# Side-chain replacements in a minibinder against a bacterial GTP-binding protein

The binder covers a surface of strands, a neighboring helix and flanking loops on a GTP-binding protein from Pseudomonadota. It has 77 residues and meets this surface with two helices and an N-terminal loop. All structures and outcomes here are computed predictions, untested by experiment.

Target sequence: MIVNKKVCIIGGFAVGKTSLVRRYVLSEFSPVYKATLGVNIYKYSDKITIQGKDEITVNQVIWDIEGSTTRHELLKNYIRGSAGALVVGDVSREDSIDDMIVHAELFNSICHARPMVFAFNKIDLLTAPFTYDDSLYQRFGGLALQTSAATGQAVPELFRALAMRIIELGA

Starting binder: QSESEEEIEELEKEDEEMWMETLRNLYQMLKSLKKAAEGGDEKIKKEAEELEKLIRMLHSWFFPDGNFEEFMEELSQ

Predicted structure:
């Protein structure tokens, strides 16, 4: 069984959104769309089994939305209709972590009750454990991973967690 | 039919509704760009062409048994 789920990747400037996508889709090779309109679209297939039920192939159609756009209406149009989102921040820059909540609130206002997974990216740049106030994320489902596109840490897990959340909520 | 088959059918229906919503929204953007392109701005004309290509590509992926021209005509009404 194959389903095609629109997902978006959102976050502030230079947090590594595109790097996460490219690290994840390496085995597929193809950006299926390069847009002059401030979005790149990728497609990647993953196989998911829920509680011993039949396996589902989930095609994630990934909308990598330019984080620095000043076209607020364009951003909303790219988000609209998404089954879920990845919200990305850079652990080396506190302002980008604060921005994660702003992006999560925007997504929630457009795509009510759709799942989000948070990525604290660039964990490879830290020498001490990363800590955050978990309570700030609970109203969005509370699922967050510490990732590195540079090393691959938790990258497959990030995208798989989102796919699982989308399928579980759709059931 | 099993419980899991019924759940899969519901996921397929949700999938189609989500992609139809996505395509409708992109079509409204295309309408706005085409109207703005009547002013002669070549950059806006190119943006409209690229958006239409995106809509066609997504339609071919998710509605492969459908006719794109009929789909666009339906949206224009």
């Amino acid at each position: 069984m194959i389903v095609n789920k629109k997902v978006c990747i959102i976050g502030g400037f230079a947090v590594g959104k595109t790097s996460l996508v490219r690290r994840y889709v390496l085995s597929e090779f193809s950006p299926v769309y390069k847009a002059t309109l401030g979005v790149n679209i990728y497609k990647y297939s993953d196989k998911i089994t829920i509680q011993g039920k039949d396996e589902i192939t989930v095609n994630q159609v990934i909308w990598d939305i330019e984080g620095s756009t000043t076209r607020h209406e364009l951003l909303k149009n790219y988000i609209r209709g998404s089954a879920g989102a990845l919200v990305v921040g850079d652990v080396s820059r506190e302002d980008s972590i604060d921005d994660m909540i702003v992006h999560a609130e925007l997504f929630n206002s457009i795509c009510h009750a759709r799942p989000m997974v948070f990525a604290f990216n660039k964990i490879d740049l830290l020498t001490a454990p990363f800590t955050y106030d978990d309570s700030l994320y609970q109203r969005f489902g509370g699922l967050a991973l510490q990732t590195s596109a540079a090393t691959g840490q938790a990258v497959p897990e990030l995208f798989r967690a989102l796919a699982m959340r989308i399928i579980e909520l759709g059931a | 039919q099993s419980e899991s088959e019924e759940e899969i059918e519901e996921l397929e229906k949700e999938d189609e509704e989500m992609w139809m919503e996505t395509l409708r929204n992109l079509y409204q953007m295309l309408k706005s760009l085409k109207k703005a392109a009547e002013g002669g701005d070549e950059k806006i004309k190119k943006e409209a062409e690229e958006l239409e290509k995106l809509i066609r590509m997504l339609h071919s992926w998710f509605f492969p048994d459908g006719n794109f021209e009929e789909f666009m005509e339906e949206l224009s009404q």

The covered surface runs from the target's Asn4 and Lys6, across Val61, Trp63 and Tyr33, to Leu74 and Arg80. Each trial modifies the baseline, meaning the best design so far, which changes only where stated. All replacements are in the binder.

## Trial 1

L11S, M29Y and L58H replace a loop leucine touching target Ile167 and Gly170, a helix 1 methionine against target Leu74 and Asn77, and a helix 2 leucine on target Trp63. The complex is predicted to form less readily. Ser11 only grazes the target, Tyr29 retains Leu74 alone, and His58 meets Ile41 and Trp63. Lost hydrophobic contact or a partly buried polar histidine could be responsible.

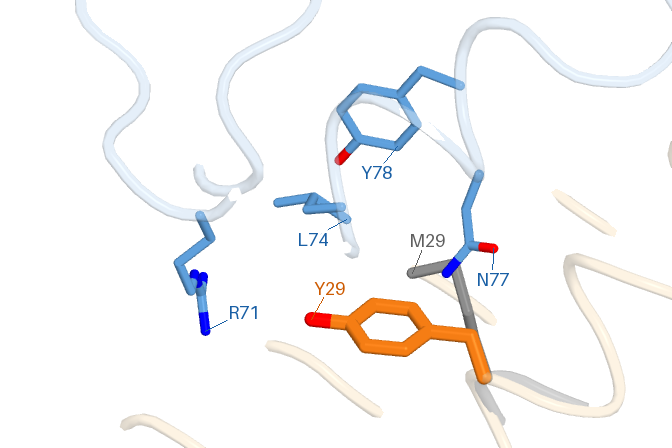
M29Y near target Arg71, Leu74, Asn77 and Tyr78, with the old side chain gray, the new one orange and target residues blue. Dashes in these pictures mark polar contacts in a single prediction; the description keeps to bonds found in a majority of the models.

## Trial 2

W19V and W61L exchange two tryptophans. Trp19 hydrogen-bonds to the backbone of target Asn4 and lies against Lys6 and Val61, while Trp61 touches target Val32. This variant is predicted to be a much weaker binder, and it cannot be placed reliably on the target. Both new side chains cover less surface, and valine lacks the indole's hydrogen-bond donor, but the two effects are not separated.

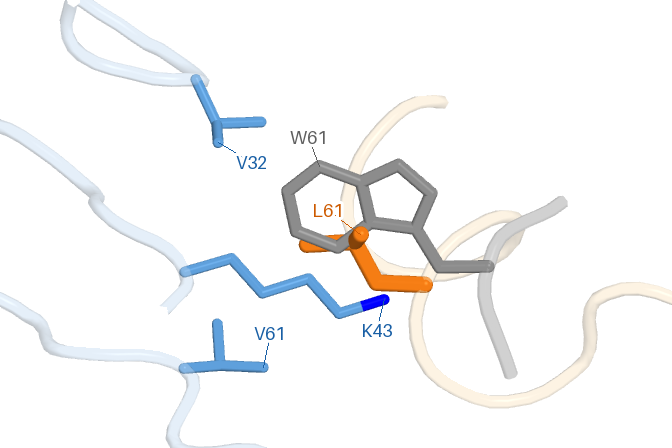
W61L with target Val32, Lys43 and Val61.

## Trial 3

M18G removes a helix 1 side chain that rests on target Ala83. Expected binding is essentially unaltered. Gly18 just brushes target Gly81, while binder Thr22 and Asn25 gain hydrogen bonds to target Lys6 and the Asn77 backbone, and binder Glu47 loses its salt bridge to target Arg71. The methionine appears dispensable, or the new bonds compensate for it.

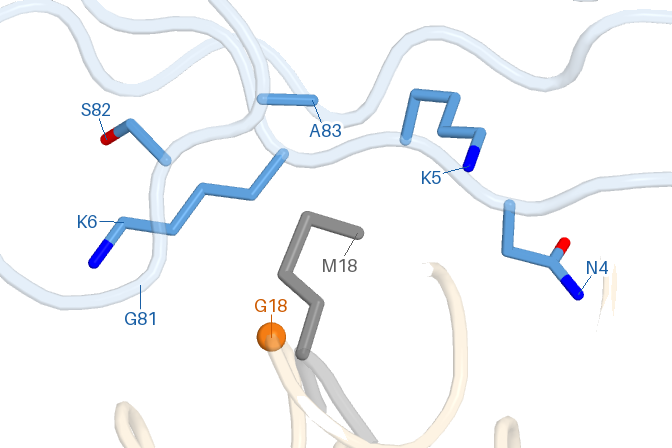
M18G with target Asn4, Lys6, Gly81 and Ala83.

## Trial 4

Q28E changes a helix 1 residue with no persistent target contact, and M57F changes a helix 2 residue against target Tyr33. The pair is a predicted improvement and becomes the baseline. Glu28 shows no lasting contact here, while Phe57 keeps Tyr33 and binder Trp61 gains target Val61. An aromatic ring plausibly fits the tyrosine better than a flexible methionine, although neither replacement is tested alone.

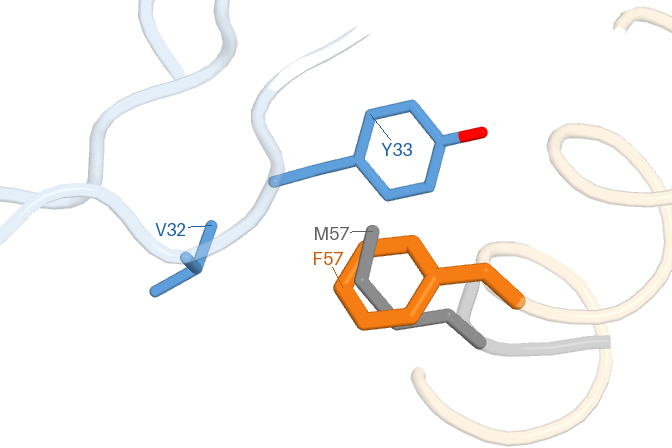
M57F with target Val32 and Tyr33.

## Trial 5

M18Y and E47Y put tyrosines in place of the methionine on target Ala83 and a helix 2 glutamate that touches target Leu37 and, in the starting design, pairs with Arg71. The complex is predicted to form far less readily, with no dependable binding arrangement. A ring at position 18 may crowd the target loop, or the charge at 47 may be needed.

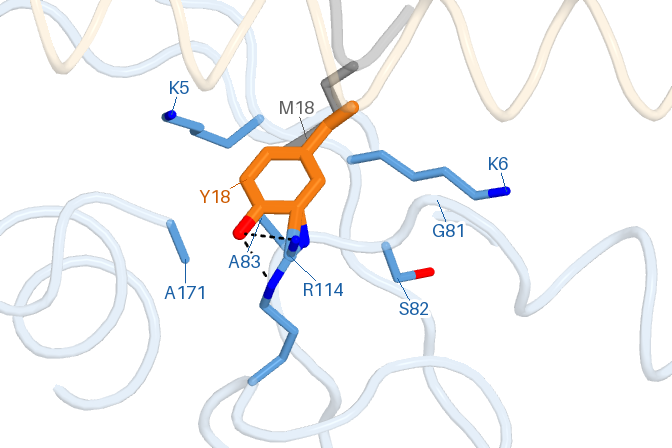
M18Y with target Lys6, Gly81, Ala83 and Arg114.

## Trial 6

L58V shortens the leucine lying on target Trp63. The variant is modelled as the weaker binder. Valine still reaches Trp63, and no other contact changes. It probably fills the space less completely, and its branching near the backbone suits a helix less well.

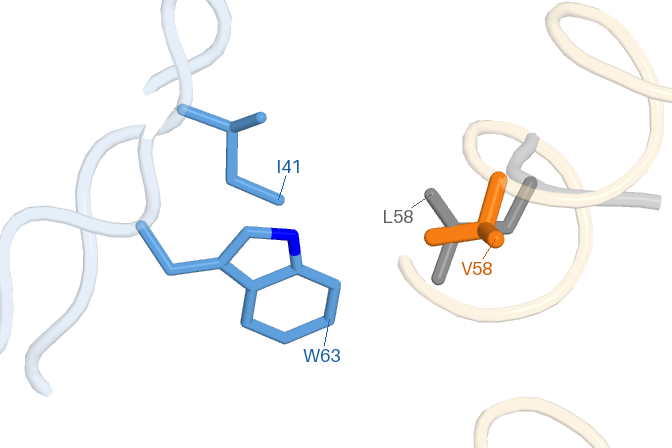
L58V with target Ile41 and Trp63.

## Trial 7

D15L replaces a helix 1 aspartate that touches target Val3, hydrogen-bonds to the Asn4 backbone and forms a salt bridge with Lys5. Expected binding is greatly diminished, and the binder has no trustworthy placement. Leucine has a similar shape but can make neither polar interaction, which suggests that the carboxylate anchors this end of the interface.

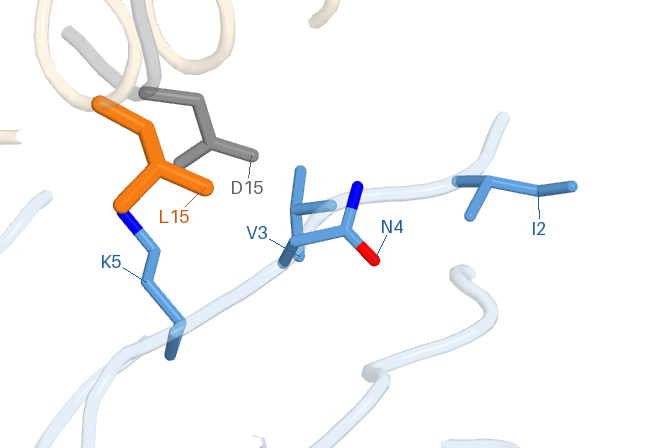
D15L, laid onto the baseline's pose, with target Ile2, Val3, Asn4 and Lys5.

## Trial 8

D15E lengthens that same aspartate, and F57Y adds a hydroxyl to the ring on target Tyr33. The result is a large predicted regression. Tyr57 touches target Val32 and Tyr33, but Glu15 only rests against Asn4, without the hydrogen bond or salt bridge, and the binder's N-terminal loop loses contacts. The extra methylene may misplace the charge, though the tyrosine could also contribute.

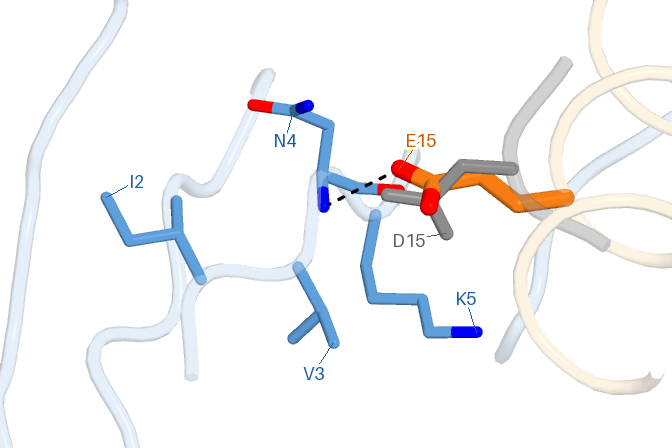
D15E with target Ile2, Val3, Asn4 and Lys5.

## Trial 9

E12S, N25G and S32K alter a loop glutamate that grazes target Met1, a helix 1 asparagine against target Arg80, and a helix 1 serine without a regular partner. The complex is predicted to form more readily, and all three carry forward. Ser12 makes no lasting contact, Gly25 lightly touches target Asn77 and Arg80, and Lys32 forms a salt bridge with target Glu73. Binder Trp19 also gains target Trp63. Glycine may let the helix settle closer, but the credit cannot be assigned.

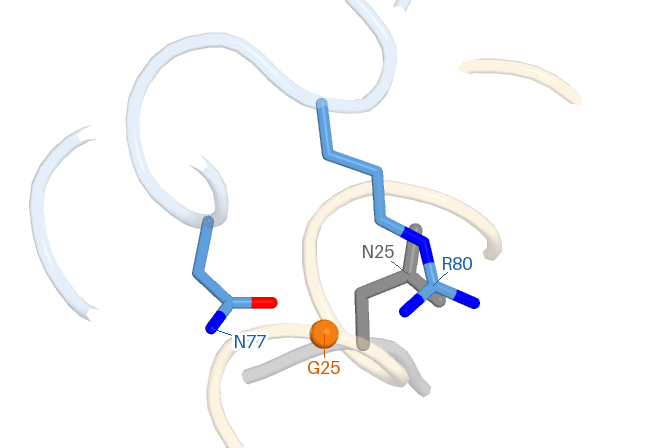
N25G with target Asn77 and Arg80.

## Trial 10

L26M replaces a helix 1 leucine that now sits against target Tyr78. The variant is predicted to be a far weaker binder. Met26 contacts target Trp63 instead, and binder Glu28 loses a salt bridge that it makes with target Arg80 in the baseline. Since both side chains are hydrophobic, the large effect suggests that this site needs leucine's branched shape.

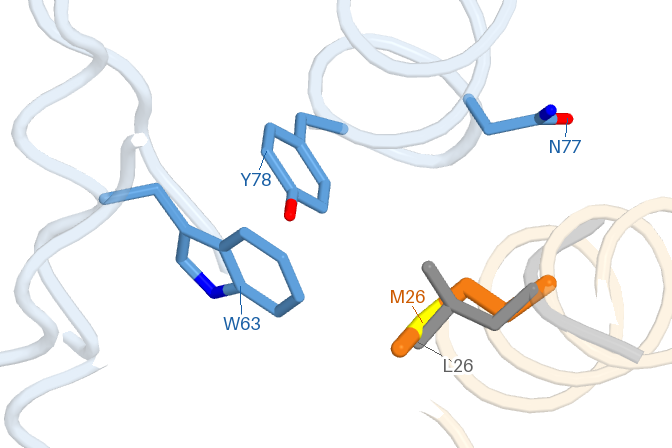
L26M with target Trp63, Asn77 and Tyr78.

## Trial 11

E21V and E28L replace helix 1 glutamates that pair with target Arg114 and Arg80, respectively; Glu21 also touches Arg80 and Gly81. Expected binding is about the same. Both salt bridges disappear, Val21 stays against Arg80 and Gly81, and binder Leu26 gains target Asn77. These charge pairs probably add little, as is common where water competes for them.

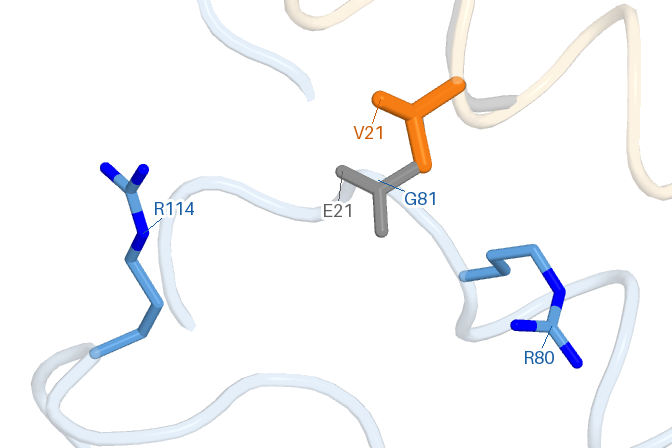
E21V with target Arg80, Gly81 and Arg114.

## Trial 12

M18F, K32H and E47P replace the methionine against target Ala83 and Arg114, the lysine paired with target Glu73, and the glutamate paired with target Arg71. Together they give a large predicted regression, with no reliable position on the target. Proline may disrupt helix 2. As in trial 5, a ring at 18 coincides with loss of Glu47, so those explanations remain entangled.

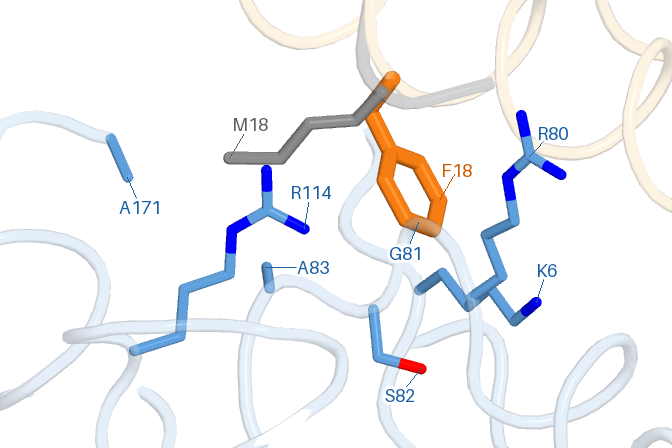
M18F, laid onto the baseline's pose, with target Gly81, Ala83 and Arg114.

## Trial 13

L33S replaces a helix 1 leucine in marginal contact with target Arg71. The complex is predicted to form more readily, and this variant becomes the baseline. Serine touches Arg71 just as lightly, so the contacts do not explain the gain. A small polar residue may simply suit this edge of the interface.

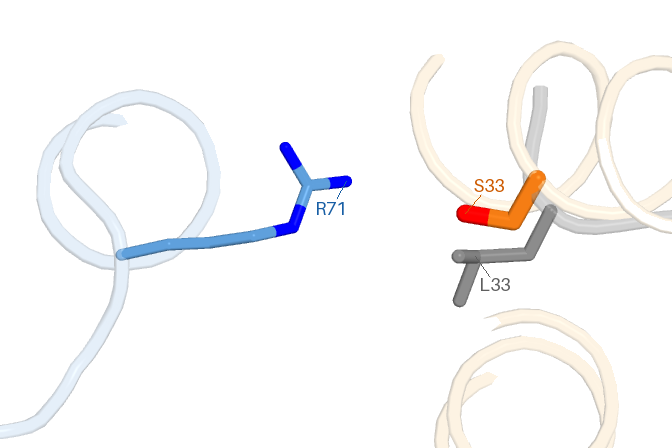
L33S with target Arg71.

## Trial 14

E10Q neutralizes a loop residue that brushes target Asn4, and K32E reverses the charge paired with target Glu73. The variant is modelled as neither a stronger nor a weaker binder. Neither new residue holds a target contact, while binder Met29 regains target Asn77. The Lys32 salt bridge thus seems dispensable and is a doubtful explanation for trial 9.

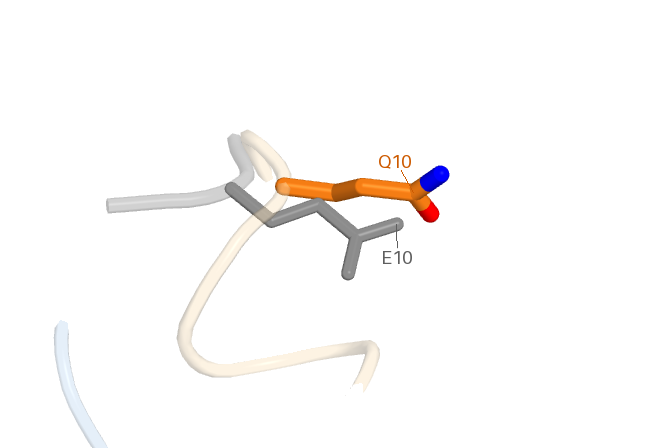
E10Q, with no target residue near enough to be drawn.

## Trial 15

D15E, E21D and S33F alter the aspartate bonded to target Asn4 and Lys5, the glutamate paired with target Arg114, and the serine near target Arg71. Expected binding is diminished. Glu15 keeps the backbone hydrogen bond but loses Lys5, Asp21 switches to Arg80, and Phe33 only skims Leu37 and Arg71. Binder Trp19 also loses its bond to target Asn4. Glutamate at 15 may again fit poorly, though the other replacements could share the cost.

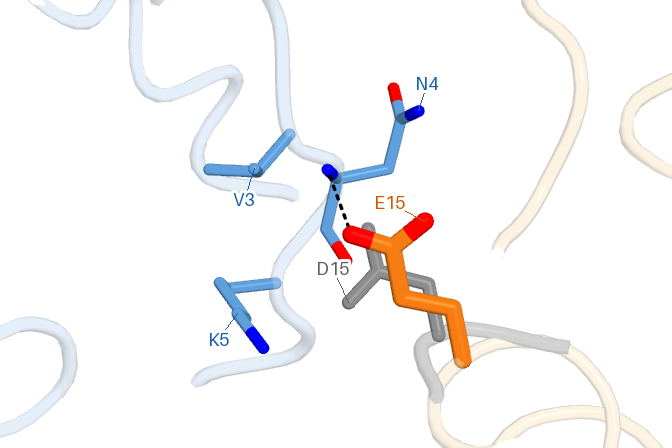
D15E with target Val3, Asn4 and Lys5.

## Trial 16

E7D, W19L and L26H change a loop glutamate grazing target Lys43, the tryptophan bonded to target Asn4 and spanning Lys6, Val61 and Trp63, and the leucine on target Tyr78. This is a large predicted regression. Asp7 has no persistent partner, Leu19 scarcely reaches Lys6, and His26 meets Trp63, Asn77 and Tyr78. Loss of the indole and a polar ring among the target's aromatics are both plausible causes.

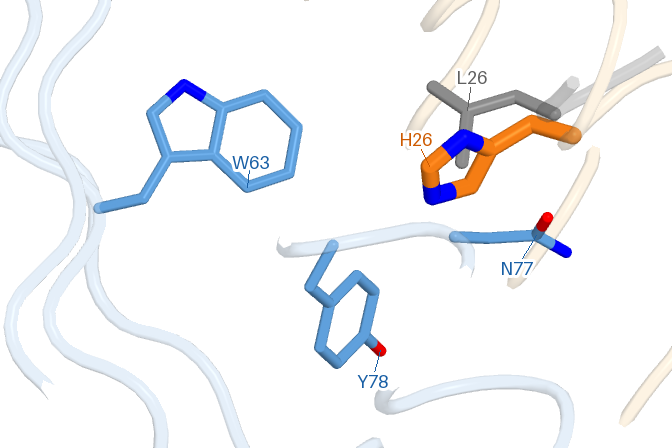
L26H with target Trp63, Asn77 and Tyr78.

## Trial 17

T22A, G25N and K46Y replace a threonine that touches target Trp63 and hydrogen-bonds to Lys6 and the Arg80 backbone, the glycine near target Asn77, and a lysine brushing target Thr36. The complex is predicted to form far less readily. Ala22 touches only Arg80, Asn25 hydrogen-bonds to Asn77, and Tyr46 rests on Thr36. Binder Asp15 also loses its bond to target Asn4. Earlier baselines carried Asn25, so the missing threonine hydroxyl is a reasonable but unconfirmed cause.

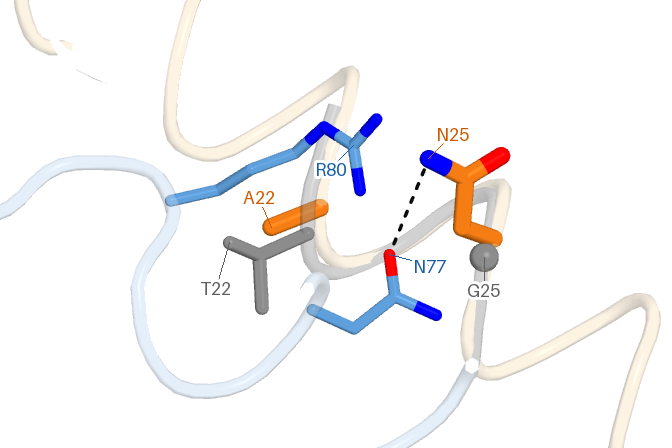
T22A and G25N with target Asn77 and Arg80, the old binder laid onto the new pose.

## The resulting design

The best design comes from trial 13 and carries E12S, N25G, Q28E, S32K, L33S and M57F. It is predicted to bind far better than the starting design, with a confidently modelled interface.

Final binder: QSESEEEIEELSKEDEEMWMETLRGLYEMLKKSKKAAEGGDEKIKKEAEELEKLIRFLHSWFFPDGNFEEFMEELSQ

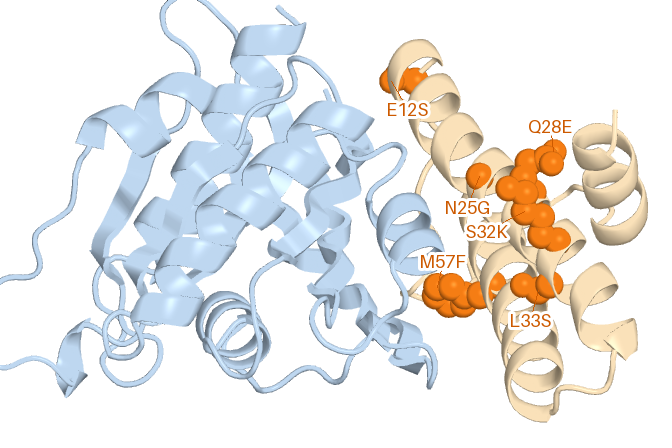
The final complex, with the target pale blue, the binder pale orange and side chains that differ from the start as orange spheres.

## What the target wants from a binder

The predictions favor a precise polar anchor beside a closely fitted hydrophobic patch. The anchor is binder Asp15, whose short acidic side chain engages target Asn4 and Lys5. Binder Trp19 and Thr22 extend it with hydrogen bonds and contact with target Lys6 and Trp63, although both were replaced only in combinations.

Over the patch, the predictions favor leucine at binder positions 26 and 58, against target Tyr78 and Trp63; even methionine at 26 or valine at 58 lowers predicted binding. Binder Phe57 and Trp61 appear to suit the surface around target Val32 and Tyr33, and serine is preferred to leucine at 33.

The salt bridges from binder positions 21, 28 and 32 appear optional, as does the side chain at 18. Changes to avoid are a hydrophobic residue at 15 and, on the evidence of combined replacements, glutamate at 15, smaller residues at 19, histidine at 26 or 58, and a ring at 18 together with loss of Glu47.